Student: The target is bacterial peptide deformylase: MAALKIVELGEPVLRQQCRKVTVINKKIKKLLDGMRETMYRSNGVGLAAPQVGVSKRIVVVDVGKGVWELINPEIVFQEGEEMGVEGCLSIPGVAGEVNRAARVRVRALDRQGRQQVITAEGLGARALQHEIDHLDGILFIDRAVKIGRQES

The starting binder is: MRRRFRWISIEDLKRVWREIKKMNEEELKEFFGDDPEDRKLYKKIKKMKKKGGSDADLMVVLFLFLFDY

A model of the two together, with the target as the first chain:
């Protein structure tokens, strides 16, 4: 299983509206495998397909309790507000303070094409919102009230 | 060693970006200087601007330039 190359800020794919997955075949399943490996090797809590150069509506998230693999994800409920700090593997060395819904419910397909519903709070809710934004060409810097660079 | 962030509000960064957007080619070259790394950044900003890159993308690239150590 090979890690995929992460595209960085400036690449047009990061600003595109991603296409829905209509057929979940071996190619899609291999993509999911590669995205998971890439996320873990990069110590990320989430990754969206455009970040590896693929304009499809696929995200993976793991906030420490196992991986969520989401195909054609859709936020169907959101509630509350929570300000927090976010970073992005495609914008290395930059953080932003971003206001997100505190709780979300996401409907998506899993890799077998079965419908799943995920309700998440805190970091999980933040990660899901962050990754789903990527599918619409939205980066956390679009929503941040301030951005920071790590000093060292 | 403790990690630290240097923060800037988006409003302040927009002010700086408005000044950069007014600059012609010669002013941009003077602003970025002749150092090879700064010229790479200048070329990246020009390329992104030509491709219709969003203001948010360009402002972040500018932020990295302004706060490089």

All structures and binding effects here are computed estimates that experiments would have to confirm.

The first round changes binder Ser54 to Pro and Tyr69 to Gln. Ser54 hydrogen-bonds to target Arg15, while Tyr69 has no steady partner. Is the prediction stronger binding, weaker binding or no change?

Tutor: Stronger, so this becomes the baseline. Pro54 rests against target Arg15 and may stiffen its own loop. Gln69 stays unengaged, but neither replacement is tested alone.

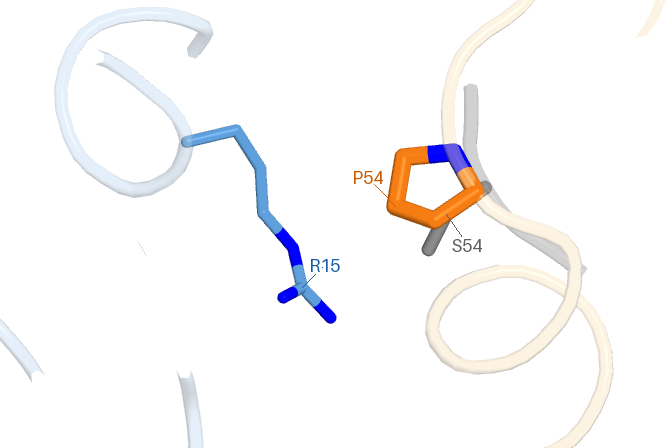
Ser54 to Pro beside target Arg15, with the old side chain gray, the new orange and target residues blue. These views use one predicted model apiece and draw its polar contacts as dashes; some don't hold up in repeat predictions, and the text doesn't count them.

Student: I'm curious whether Arg4 to His, Leu64 to Phe and Asp68 to Phe give firmer predicted binding. Arg4 pairs with target Glu151 through the backbone, Leu64 touches target Val94 and Arg149, and Asp68 salt-bridges that arginine.

Tutor: No, less firm, so the baseline stays. His4 still bonds to target Glu151, but target Arg149 loses the salt bridge and its backbone bond from position 64. Aromatic rings probably compensate poorly.

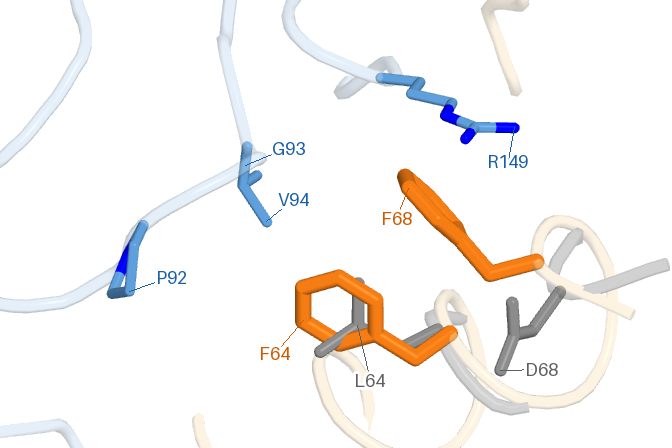
Leu64 to Phe and Asp68 to Phe near target Val94 and Arg149.

Student: With Phe63 to Met, would the modelled binder hold more firmly? This helix residue lies against target Ile147, Gly148 and Arg149.

Tutor: Yes, and it is kept. Met63 retains those neighbours and adds target Val94, though Leu64 loses some contact. A flexible chain probably fits here better than a rigid ring.

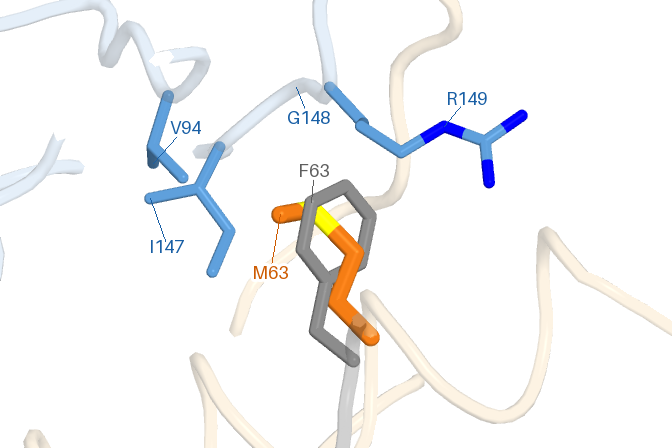
Phe63 to Met among target Val94, Ile147, Gly148 and Arg149.

Student: Ser9, on the binder's strand, only grazes target Val145 and Lys146. Is Ser9 to Glu predicted stronger, weaker or unchanged?

Tutor: Much weaker, and it is dropped. Glu9 meets target Lys146 without a salt bridge, the binder shifts, and Arg4 and Arg6 lose their backbone bonds to the target. That lost pairing may explain the cost.

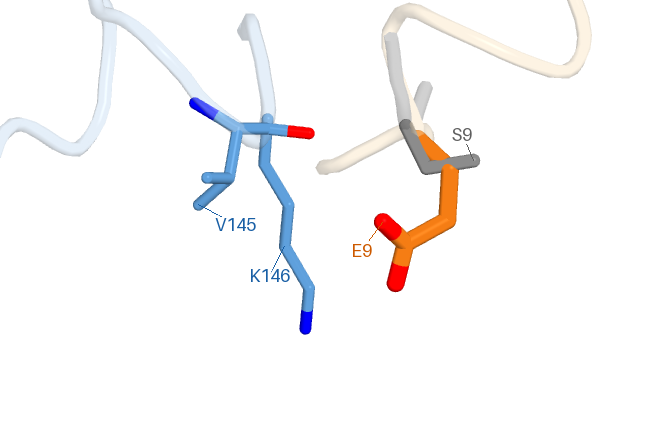
Ser9 to Glu near target Val145 and Lys146.

Student: Do Ile8 to Met, Gly53 to Leu and Ala56 to Ser tighten the predicted hold? Ile8 pairs with target Ile147's backbone, Gly53 has no steady contact, and Ala56 touches target Ile141 and Asp142.

Tutor: Yes, and all carry forward. Met8 keeps the pairing, Leu53 reaches target Gly10, and Ser56 hydrogen-bonds to target Arg15 and Asp142. Either the added packing or the small hydroxyl between opposite charges could help.

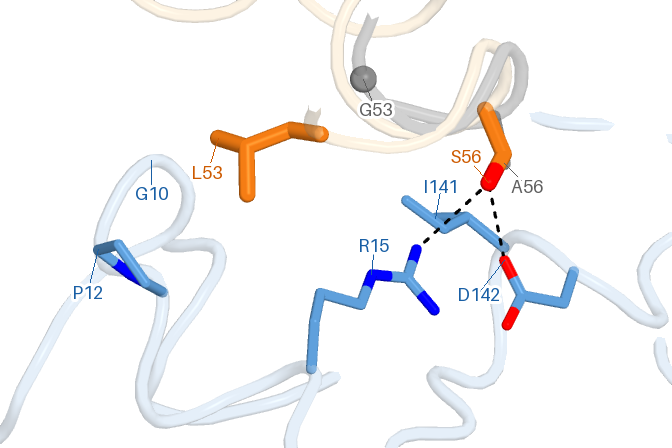
Ala56 to Ser and Gly53 to Leu near target Gly10, Arg15 and Asp142.

Student: Would Arg4 to Gln with Phe67 to Met bind more firmly in the model? Arg4 bonds to target Glu151's backbone, and Phe67 leans on target Arg149.

Tutor: No, about as firmly, so neither is kept. Met67 hardly reaches the arginine, while Gln4 preserves the bond, presumably because it needs only backbone atoms.

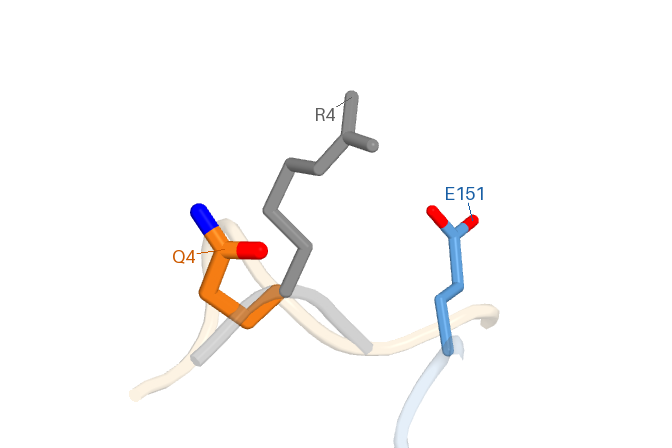
Arg4 to Gln beside target Glu151.

Student: Asp68 salt-bridges target Arg149. How would you sort Asp68 to Thr: predicted stronger, weaker or unchanged?

Tutor: Essentially unchanged, and the baseline stands. Thr68 only brushes the arginine, so the bridge seems dispensable and probably cannot explain the second round's decline alone.

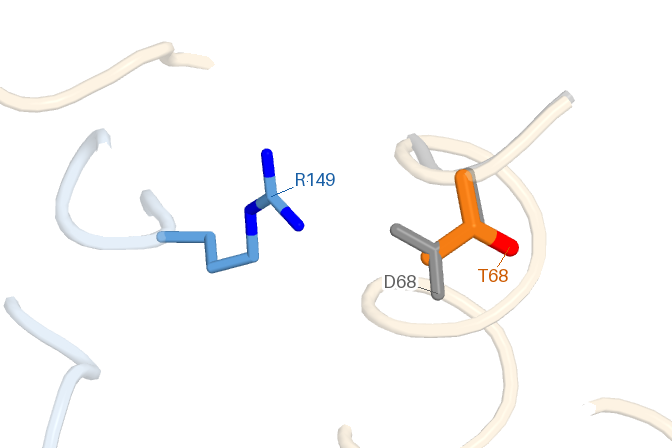
Asp68 to Thr beside target Arg149.

Student: I wonder whether Met8 to Gly, Lys51 to Met and Pro54 to Glu firm up predicted binding. Met8 pairs with target Ile147, Lys51 bonds to target Gly10's backbone and touches Pro12, and Pro54 meets target Arg15.

Tutor: No, it is far weaker, and they are discarded. No reliable bound arrangement emerges, leaving no contacts to interpret. Glycine may loosen the strand, but that is conjecture.

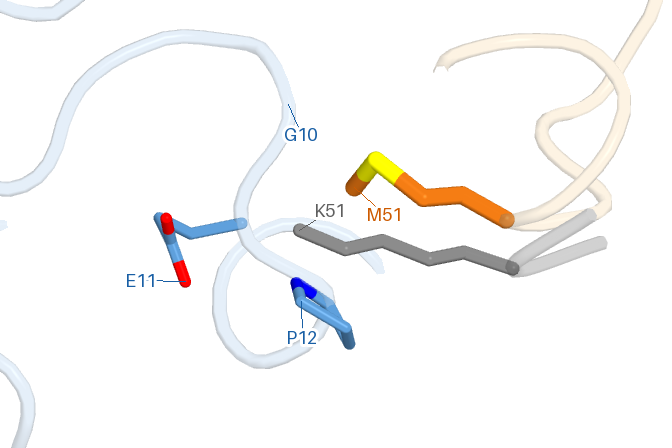
Lys51 to Met, laid onto the earlier pose, near target Gly10, Glu11 and Pro12.

Student: Would Phe5 to Tyr, Lys51 to Met and Pro54 to Leu hold more firmly in the model? Phe5 sits against target Val94, Ala95, Arg149 and Gln150; the others contact target Gly10, Pro12 and Arg15.

Tutor: No, far less firmly, so the baseline remains. Leu54 still meets target Arg15, but Tyr5 loses target Val94, Met51 disengages, and binder Met48 and Leu53 leave target Gly10. The loosening of that patch may matter.

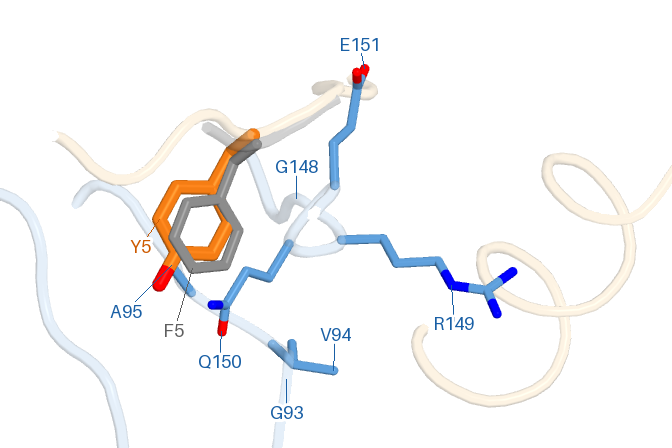
Phe5 to Tyr near target Val94, Ala95, Arg149 and Gln150.

Student: Take Lys51 to Leu alone, at the residue contacting target Gly10 and Pro12. Is it predicted stronger, weaker or unchanged?

Tutor: Stronger, giving a new baseline. Leu51 loses the hydrogen bond but stays on target Pro12, and binder Leu13 regains target Ile147. A branched hydrocarbon probably suits the proline ring; greasiness may not suffice, since methionine disengaged in its combination.

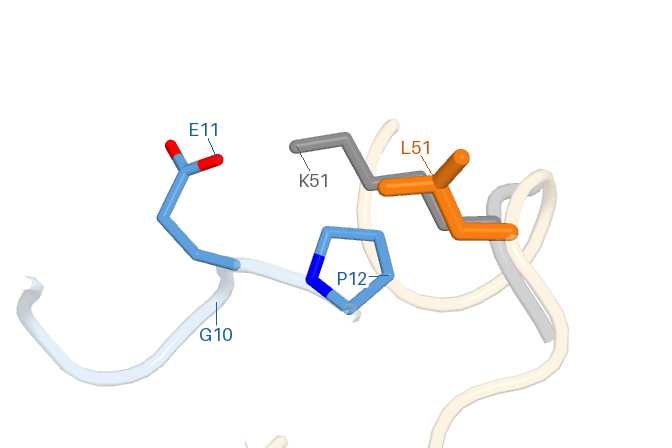
Lys51 to Leu near target Gly10, Glu11 and Pro12.

Student: Do Ile10 to Leu and Met63 to Leu leave the target more firmly bound in the prediction? Ile10 touches target Val145 and Ile147; Met63 spans target Val94 and Ile147 through Arg149.

Tutor: No, less firmly, and both are dropped. Leu10 loses target Ile147, and Leu63 loses target Val94 and Arg149. Shape seems to matter as well as hydrophobicity.

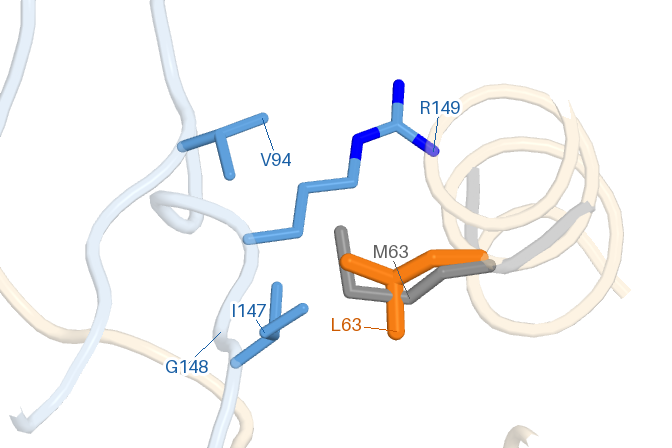
Met63 to Leu among target Val94, Ile147, Gly148 and Arg149.

Student: Asp57 touches target Leu9 and salt-bridges target Arg15. Would Asp57 to Ile improve the computed hold?

Tutor: No, it weakens greatly and is rejected. Ile57 touches both but cannot pair with the charge, and binder Met48 and Leu51 lose their contacts. This bridge probably anchors the surrounding patch.

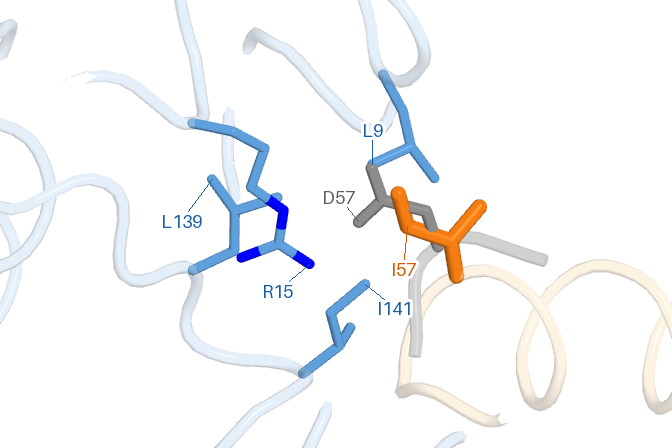
Asp57 to Ile near target Leu9, Arg15 and Ile141.

Student: Ile10 contacts target Val145 and Ile147, and Phe67 target Arg149. Are Ile10 to Met and Phe67 to Leu together predicted stronger, weaker or unchanged?

Tutor: About unchanged, so neither is adopted. Met10 adds target Ala144 and Leu67 stays on the arginine, but binder Leu13 leaves target Ile147. Gains and losses may cancel.

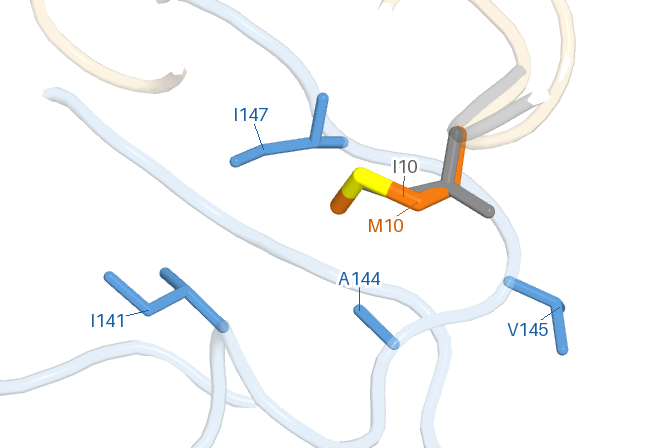
Ile10 to Met near target Ala144, Val145 and Ile147.

Student: I'm curious whether Trp7 to Tyr, Ser56 to Asp and Asp57 to Ser strengthen predicted binding. Trp7 covers target Val85, Ala95 through Glu97, and Lys146 through Gly148. Ser56 bonds to target Arg15 and Asp142, and Asp57 bridges that arginine.

Tutor: No, it is far weaker, with no dependable pose, so the baseline holds. Possible causes are the smaller ring, the missing bridge and an acid beside target Asp142.

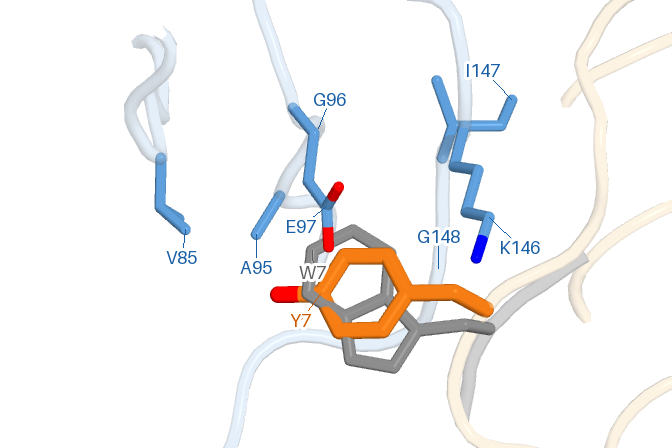
Trp7 to Tyr near target Val85, Ala95, Glu97 and Ile147.

Student: Would Arg4 to Gly, Ser9 to Glu and Ile10 to Met hold more firmly in the model? Arg4 pairs with target Glu151, Ser9 skims target Val145 and Lys146, and Ile10 touches target Val145 and Ile147.

Tutor: Yes, and they form the new baseline. Gly4 keeps the pairing, Glu9 salt-bridges target Lys146, Met10 adds target Ala144, and binder Arg2 bridges target Glu97. Glu9 alone fared badly on an earlier baseline, so its effect apparently depends on context.

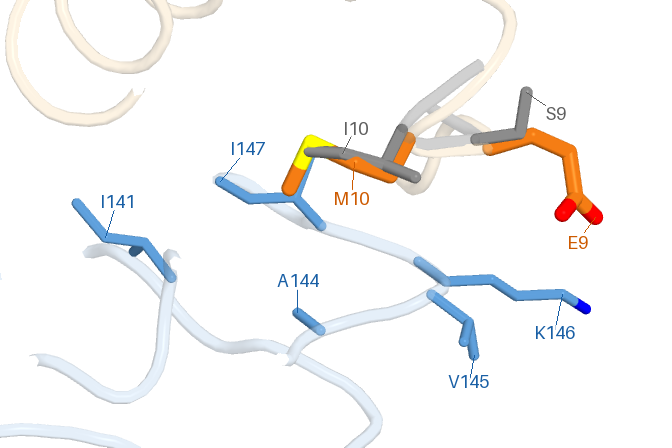
Ile10 to Met and Ser9 to Glu near target Ala144, Val145 and Lys146.

Student: Are Leu13 to His, Met48 to Ala and Met63 to Leu predicted stronger, weaker or unchanged? Leu13 grazes target Ile147, Met48 covers target Leu9 and Gly10, and Met63 spans target Val94 and Ile147 through Arg149.

Tutor: Much weaker, so they are dropped. His13 remains marginal, Ala48 loses contact, and Leu63 keeps only target Ile147. Both methionines probably supply needed reach.

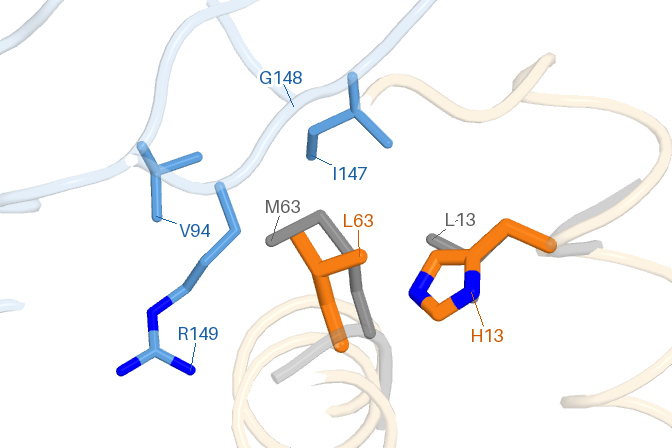
Met63 to Leu and Leu13 to His near target Val94, Ile147 and Arg149.

Student: Do Phe5 to His, Glu9 to Trp and Leu51 to Gln tighten predicted binding? Phe5 lies on target Val94, Ala95 and Gly148 through Gln150, Glu9 bridges target Lys146, and Leu51 touches target Pro12.

Tutor: No, it is far looser, and none is kept. His5 disengages, Trp9 touches target Lys146 without a bridge, and Gln51 merely skims target Gly10. Lost nonpolar contact and charge pairing could both contribute.

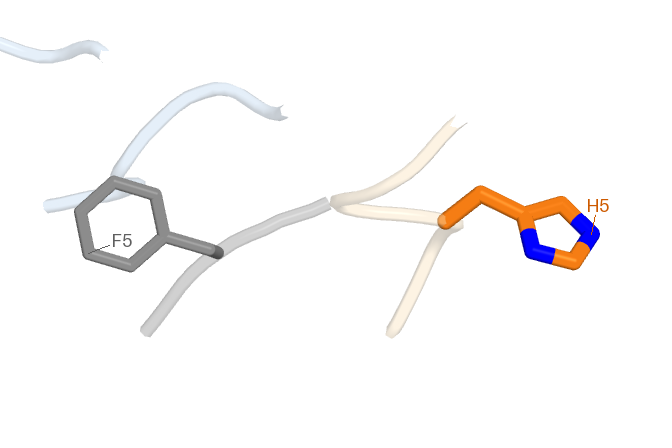
Phe5 to His, with the old binder laid onto the new pose and no target residue close enough to draw.

Student: Which design is best overall?

Tutor: The one from the round introducing Gly4, Glu9 and Met10, predicted to bind far better than the start: MRRGFRWMEMEDLKRVWREIKKMNEEELKEFFGDDPEDRKLYKKIKKMKKLGLPDSDLMVVLMLFLFDQ

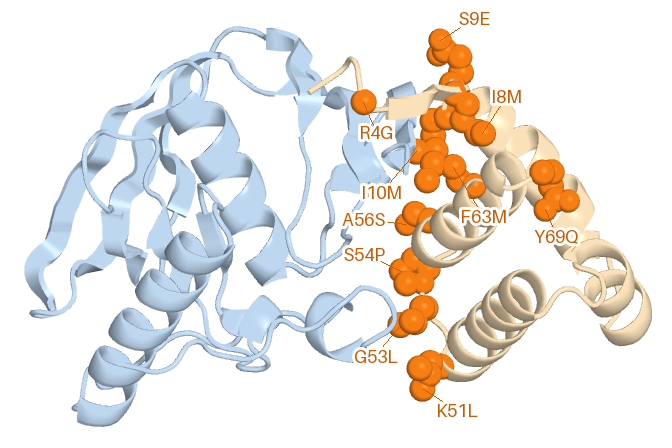
The final complex, target pale blue and binder pale orange, with side chains changed from the start as orange spheres.

Student: What does this target want from a binder?

Tutor: The predictions favor backbone pairing from binder positions 4, 6, 8 and 10 along target Val145 through Glu151. They favor aromatic Phe5 and Trp7 on the neighbouring surface, and flexible Met63 reaching target Val94. Glu9 with Met10 suits only some contexts.

At the other patch, they favor an acid at binder position 57 facing target Arg15, supported by small, polar Ser56 and nonpolar Met48, Leu51, Leu53 and Pro54. Binder positions 4, 67 and 68 appear more tolerant.

The clearest thing to avoid is losing Asp57's charge. Leucine at 63, glycine at 8, a shortened 48 and more polar rings at 5 or 7 also accompany weaker predicted binding, though only in combinations.